# A nanobody against a HigA2-like helix-turn-helix domain

The target is a HigA2-like helix-turn-helix domain-containing protein, or possibly one domain of it. The site is mostly helical, with short connecting loops.

Target sequence: MSTARATATADQLDPPRSSPDLEVRELEKRTRLMRIITRLIAVSDLGSREIARRAGLPVQKISDLLAGRLEHLGVDELHALRRTLELEAP

Starting nanobody: QVQLQESGGGLVQAGGSLRLSCAASGTISNIFSMGWYRQAPGKERELVAGIFRGGILAYADSVKGRFTISRDNAKNTVYLQMNSLKPEDTAVYYCAVVLIVPGPGPDLKRYWGQGTQVTVSS

Predicted starting complex, target first:
């Protein structure tokens, strides 16, 4: 599924401590960005270290991206990755 | 290494259908993506459809609802079902596989097929 981590079903075990609207919107942003980044990575010929260097991120963040640990990547970091990869993509 | 064998291209009239197949062989592990790209004359290569780690699917906007990508994991084969074809779908279609090379600084290894021509006539 496109939202591979439907984390809490809305009314599950614990009530959310933060605004549910803000959490949902953050997840939607990350999902949208991940789809863009995934496409750009697939057409890019950059390696992980070069992506990290150009995006201004530690290589660990690229490792997290490739491993699918999106919770370790903030929206701003995903934006930086998208911009970096768009400069290399036609 | 990885070798890709593409098949299924050809000439078809608008409104028709084709099914592309891409069989991957060799040392295949840690797949980041398998997918189809296309390049029309005078245009840049673009992603048509891809299957990414975690089962995430991506389609170009121009093919959504008409094209379906699928994978047979037992055969390491990815398929592209192309329905309701239009002349603007005319291009060379390339299969691609992207692997993650494990290590302290993981990297990507990209393999491309030779391409198969799809021509859609009016």
């Amino acid at each position: 599924m496109s939202t591979a981590r439907a984390t809490a079903t809305a009314d599950q075990l614990d009530p959310p401590r933060s605004s549910p609207d803000l959490e949902v919107r953050e997840l939607e942003k990350r999902t949208r960005l991940m789809r863009i980044i995934t496409r750009l990575i697939a057409v890019s010929d950059l390696g992980s270290r070069e992506i990290a260097r150009r995006a201004g991120l530690p290589v660990q963040k690229i490792s997290d991206l490739l491993a699918g640990r999106l919770e370790h990547l903030g929206v701003d970091e995903l934006h930086a990755l998208r911009r970096t990869l768009e400069l290399e993509a036609p | 290494q990885v070798q890709l064998q593409e098949s299924g291209g050809g000439l078809v009239q608008a409104g028709g259908s084709l099914r592309l197949s891409c069989a991957a062989s060799g040392t295949i592990s840690n797949i980041f993506s398998m997918g189809w790209y296309r390049q029309a004359p005078g245009k840049e290569r673009e992603l048509v459809a891809g299957i990414f780690r975690g089962g995430i699917l991506a389609y170009a906007d121009s093919v959504k609802g008409r094209f379906t990508i699928s994978r047979d994991n037992a055969k390491n084969t990815v398929y592209l079902q192309m329905n309701s074809l239009k002349p603007e779908d005319t291009a060379v279609y390339y299969c691609a596989v992207v692997l993650i090379v494990p290590g302290p600084g993981p990297d990507l290894k990209r393999y491309w097929g030779q391409g198969t021509q799809v021509t859609v006539s009016s």

Residues are numbered sequentially along each chain, without an antibody numbering scheme. All structures and binding outcomes here are computed rather than measured.

Initially, the binder's Phe32, Ile100 and Leu108 gather around target Leu66, while its framework residues Tyr37 and Leu47 cover target Arg39, Ala42 and Val43. Every mutation is in the binder, and each mutant is built on and compared with the baseline, the best design so far.

## CDR2 and the target's Arg39 helix

Is A58D a help, a hindrance or neither for binding?

Result: A predicted help. Ala58 in CDR2 has no steady contact, whereas Asp58 forms a salt bridge with target Arg39. The binder's Phe52 also reaches Arg39 and its Ile56 meets target Arg35, although Tyr37 and Asp107 each lose a contact. Pairing opposite charges probably drives the gain, and A58D joins the baseline.

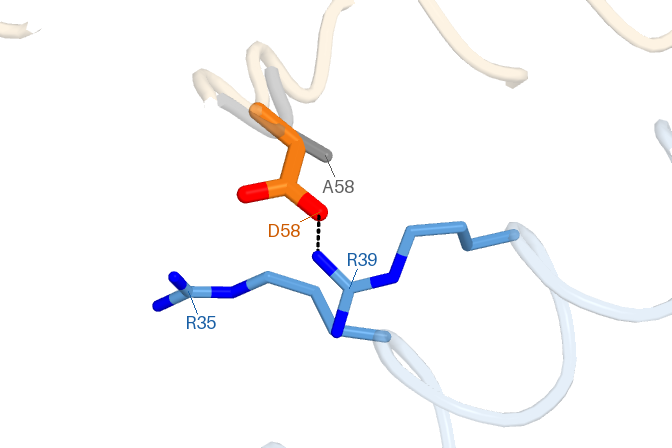
A58D near target Arg35 and Arg39, with the old side chain gray, the new one orange and target residues blue. Here and below, any dashes link polar atoms that lie close in one sampled model; the description keeps to bonds found in a majority of the models.

What is the call on F52E/P106E: keep, cut or indifferent?

Result: Cut; predicted binding worsens greatly. In the baseline, Phe52 rests against target Thr38 and Arg39, while Pro106 in CDR3 touches target Ser63 and Leu66 and makes a backbone hydrogen bond to Ser48. The mutant has no reliable docked structure. Burying carboxylates in place of nonpolar rings may be costly, but neither mutation can be singled out.

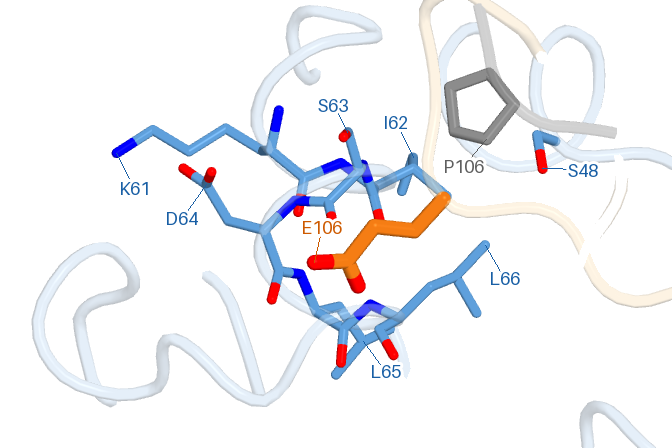
P106E overlaid on the baseline pose, near target Ser48, Ser63 and Leu66.

## The two ends of CDR3

In a word or two, what does V98P do to predicted binding?

Result: Steep decline. Val98 touches target Ala42, and with proline the complex cannot be modelled with confidence. One small contact hardly explains so much. More likely, proline's constrained backbone and missing amide hydrogen disturb the strand leading into CDR3.

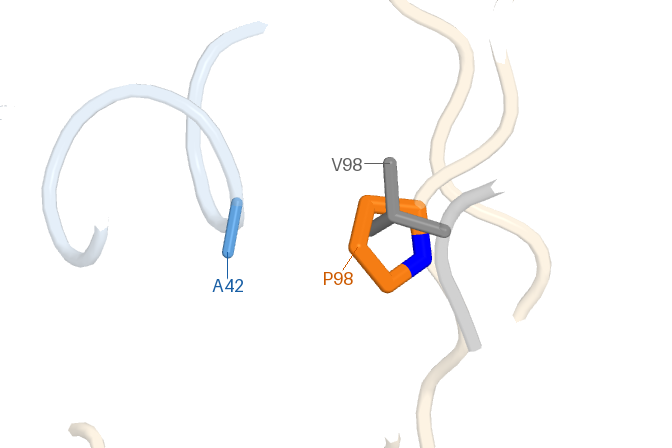
V98P overlaid on the baseline pose, beside target Ala42.

Does R110P leave binding intact?

Result: No, it is predicted to impair binding severely, and no dependable pose emerges. Arg110 hydrogen-bonds to the backbone of target Ile41, Ser44 and Leu46, where a helix ends and carbonyl oxygens are typically exposed. Proline has no donor to offer them and may also distort CDR3.

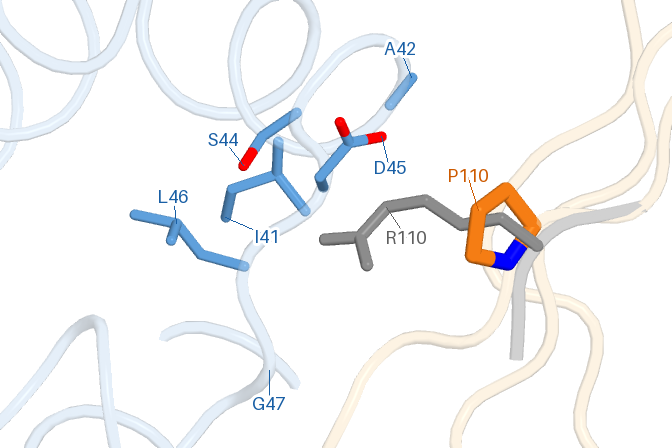
R110P overlaid on the baseline pose, near target Ile41, Ser44 and Leu46.

## Around the target's Leu66

Does the R53Q mutant bind less well than the baseline?

Result: No, it is expected to bind about as well. Arg53 in CDR2 hydrogen-bonds to the backbone of target Leu66 and leans on Ala67. Gln53 keeps only the hydrogen bond, suggesting that a neutral donor suffices here. The baseline retains arginine.

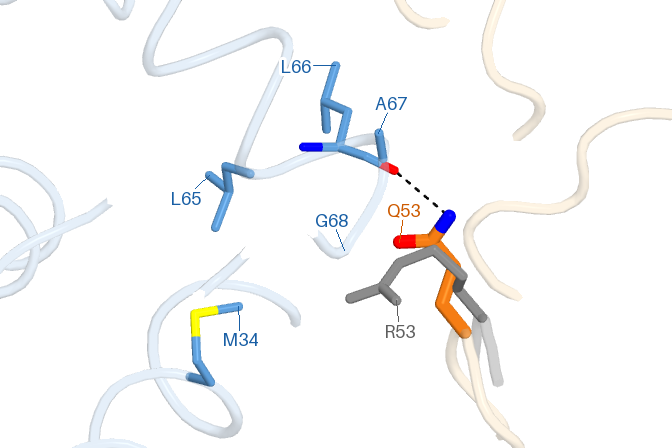
R53Q near target Leu65, Leu66 and Ala67.

After F32N, how well does the nanobody bind?

Result: Far less well than before, by prediction. Phe32 in CDR1 spans target Thr38, Ile41 and Leu66, and the asparagine mutant finds no convincing placement. A small polar amide presumably cannot cover this largely hydrophobic patch as the ring does.

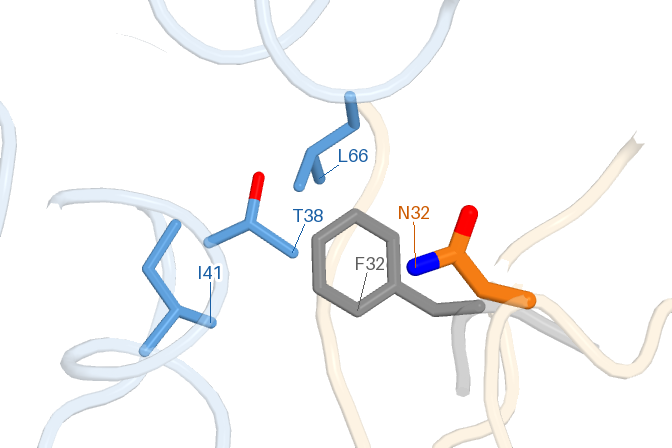
F32N overlaid on the baseline pose, near target Thr38, Ile41 and Leu66.

## Along the CDR3 loop

What is the verdict on D107F/L108Y: help, hindrance or neither?

Result: A large hindrance in the prediction. Asp107 only grazes target Gly47 and Ser48, while Leu108 lies against target Leu66. With both replaced, the binding pose is uncertain. Two adjacent aromatic rings may crowd the loop, though their separate effects are unknown from this mutant.

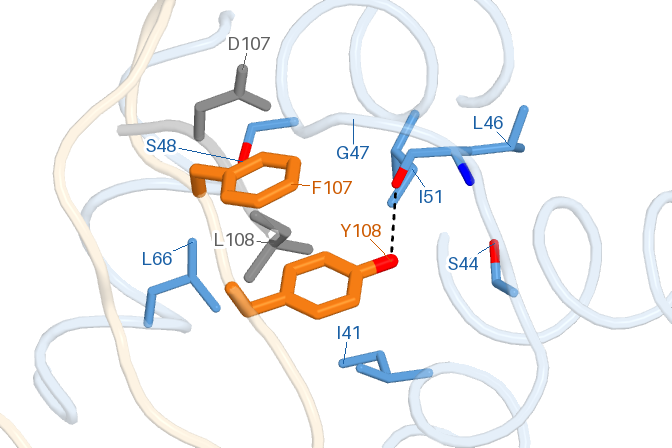
D107F/L108Y near target Gly47, Ser48, Ile51 and Leu66.

Should P106L be kept, cut or regarded with indifference?

Result: Keep; predicted binding improves greatly. Leu106 preserves proline's contacts with target Ser48, Ser63 and Leu66, reaches Ala67, and adds a backbone hydrogen bond to Ser63. Replacing proline frees an amide hydrogen, which, together with the longer nonpolar side chain, plausibly explains the gain.

Elsewhere, the binder's Phe32 reaches target Ala42, its Leu47 meets target Val43, and its Asp107 regains a hydrogen bond to the target's Ser48 backbone. Binder residues Arg53, Val98 and Arg110 each shed a packing contact. The baseline now carries A58D/P106L.

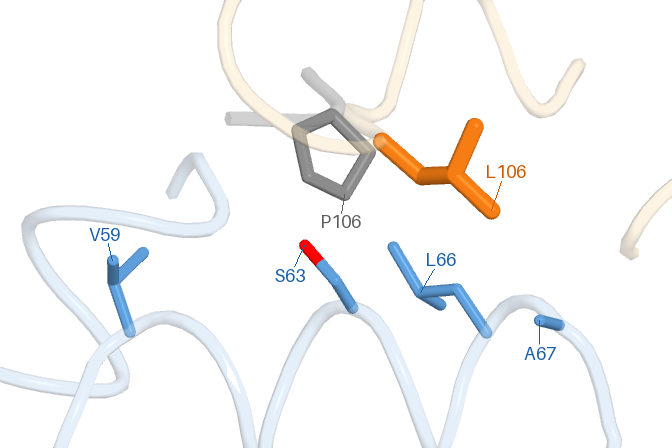
P106L near target Val59, Ser63, Leu66 and Ala67.

What is the predicted binding consequence of V98I?

Result: None. Val98 now only brushes target Ala42. The longer isoleucine restores that contact, but binder Tyr37 loses touch with target Val43, so the changes may cancel. Valine stays.

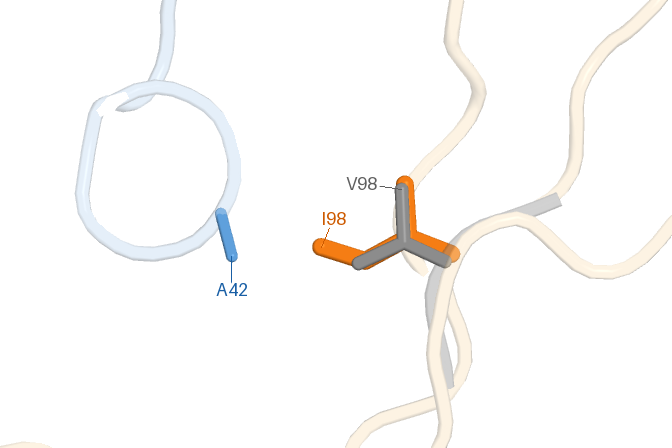
V98I beside target Ala42.

Is binding left intact by I31V/G105V?

Result: Yes, and it is predicted to improve. Position 31 in CDR1 has no steady contact with either side chain. Gly105 scarcely reaches target Ser63, whereas Val105 sits against both Ser63 and Val59 of the target. That added packing is a plausible explanation, but neither mutation is tested alone. Both enter the baseline.

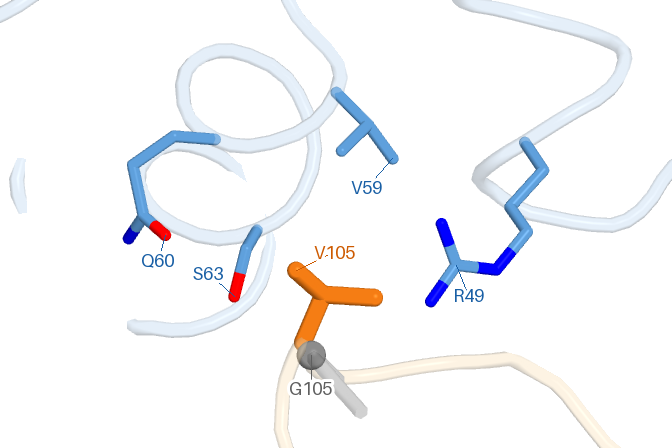
G105V near target Arg49, Val59, Gln60 and Ser63.

## The nonpolar contacts of CDR2 and CDR3

Does F52L/I100V bind the target less well than the baseline?

Result: No, about as well in the model. Leu52 keeps phenylalanine's contacts with target Thr38 and Arg39 but misses Ala42, and Val100 still touches target Leu66. Binder Leu47 loses target Arg39. Somewhat smaller hydrophobic residues seem adequate at these two positions, but the baseline is unchanged.

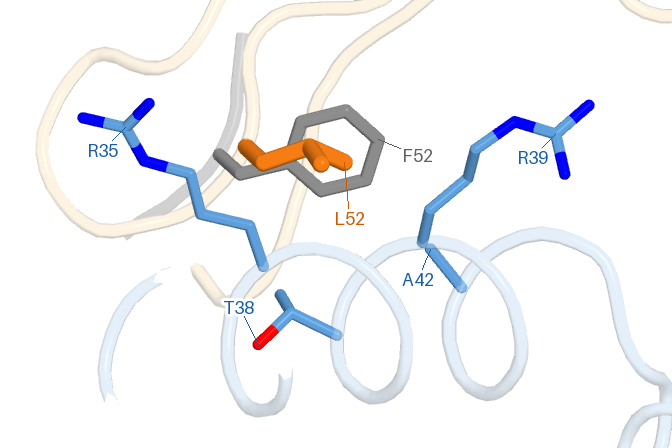
F52L near target Arg35, Thr38, Arg39 and Ala42.

With L108Y alone, how well does the nanobody bind?

Result: Probably less well than before, according to the prediction. Leu108 touches only target Leu66. Tyr108 also reaches target Ile41 and Ile51, and hydrogen-bonds to Ser44 and the Leu46 backbone.

Binder residues Val98, Val105 and Arg110 gain contacts too, but its Phe32 and Phe52 lose target Ala42, and its Leu47 loses target Val43. The bulky ring may win its own contacts by shifting the rest of the binder on the helix.

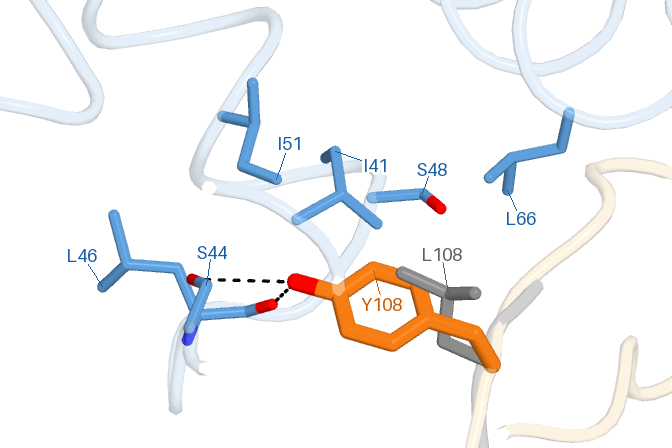
L108Y near target Ile41, Ser44, Leu46, Ile51 and Leu66.

Would D58T/L108W help binding, hinder it or do neither?

Result: It is predicted to hinder binding greatly. Thr58 touches target Arg39 but cannot form aspartate's salt bridge. Trp108 extends beyond target Leu66 to Ile41, Ser44, Gly47, Ser48 and Ile51, and hydrogen-bonds to the Leu46 backbone.

Despite some gains nearby, binder Phe32 and Leu47 lose the same contacts as with tyrosine, and Val105 leaves target Ser63. Lost charge pairing and excess bulk may both contribute, in unknown proportions.

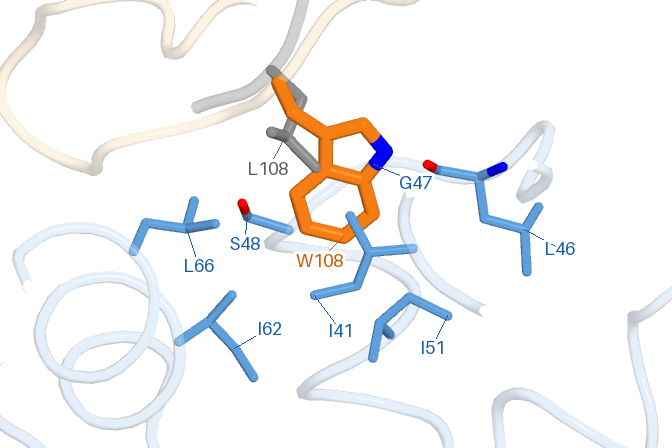
L108W near target Ile41, Leu46, Ser48, Ile51 and Leu66.

## The edges of the interface

Keep, cut or indifferent: which fits V105Q/R110Y?

Result: Cut; predicted binding worsens. Gln105 retains valine's contacts with target Val59 and Ser63 and adds a hydrogen bond to Gln60. Tyr110 keeps hydrogen bonds to target Ile41, Ser44 and Leu46 and adds packing against Ala42 and Leu46, but loses arginine's bond to the Ser44 backbone. It also removes a positive charge beside target Asp45. These losses could matter, although the contacts do not settle which mutation is responsible.

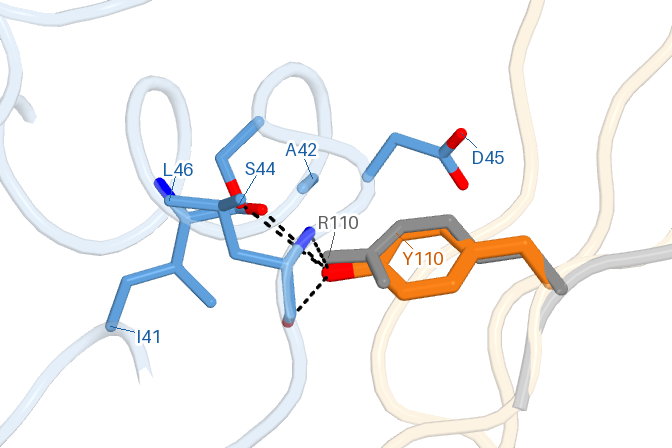
R110Y near target Ile41, Ala42, Ser44, Asp45 and Leu46.

Put briefly, what change in predicted binding follows L106Y?

Result: Essentially none. Tyr106 reproduces leucine's backbone hydrogen bonds to target Ser48 and Ser63 and its packing against Ser63, Leu66 and Ala67. Neighboring Val105 trades target Ser63 for Arg49. The shared backbone bonding and nonpolar surface seem to matter more than exact shape. Leucine remains.

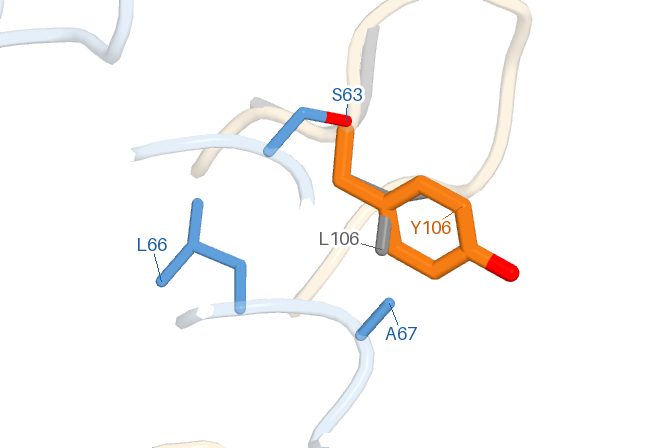
L106Y near target Ser63, Leu66 and Ala67.

Does binding hold up under Y59D?

Result: Yes, predicted binding is essentially untouched. The binder's Tyr59 in CDR2 only skims target Arg39, and Asp59 makes no steady contact. Unlike its neighbor at position 58, this aspartate is apparently not placed to form a salt bridge, and it is not carried forward.

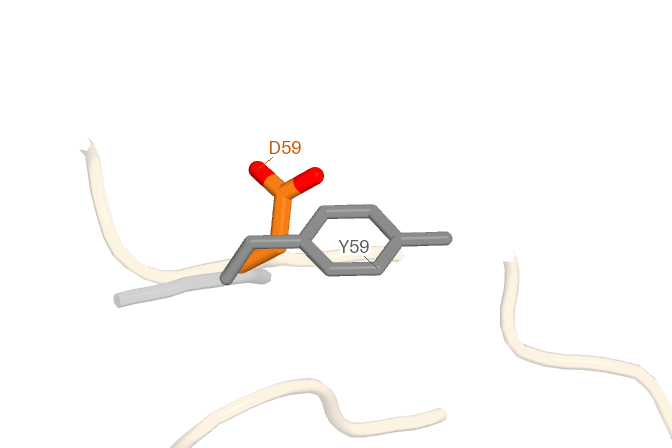
Y59D, with no target residue close enough to be drawn.

## What the target wants from a binder

The best design carries I31V/A58D/G105V/P106L. It is predicted to bind far better than the starting nanobody, with a confidently modelled interface.

Final sequence: QVQLQESGGGLVQAGGSLRLSCAASGTISNVFSMGWYRQAPGKERELVAGIFRGGILDYADSVKGRFTISRDNAKNTVYLQMNSLKPEDTAVYYCAVVLIVPGPVLDLKRYWGQGTQVTVSS

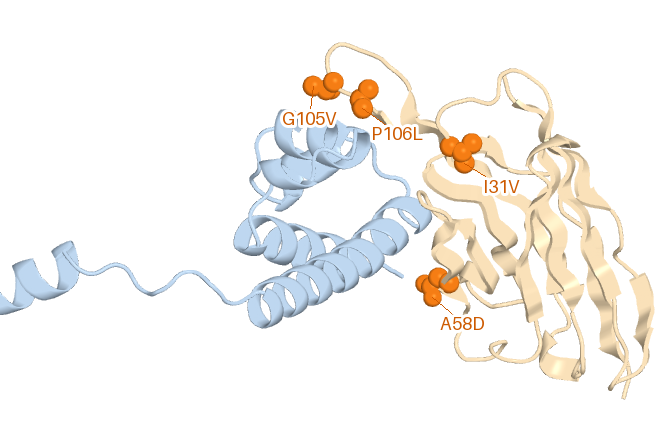
The whole final complex, with the target pale blue, the binder pale orange and side chains that differ from the start as orange spheres.

The predictions favor hydrophobic cover around target Leu66, supplied by the binder's Phe32, Ile100, Leu106 and Leu108. Binder position 106 does well with leucine or tyrosine, both of which allow backbone hydrogen bonds to target Ser48 and Ser63. Beside it, Val105 extends the cover to target Val59, though its benefit is seen only together with I31V.

They also favor binder Asp58 opposite target Arg39, and binder Arg110 donating hydrogen bonds to the target backbone at Ile41, Ser44 and Leu46. The binder tolerates glutamine at 53, isoleucine at 98, and leucine at 52 together with valine at 100.

The predictions argue against proline at binder positions 98 and 110, a small polar residue at 32, glutamates at 52 and 106 together, and large aromatics at 108, where extra local contacts come with weaker modelled binding overall.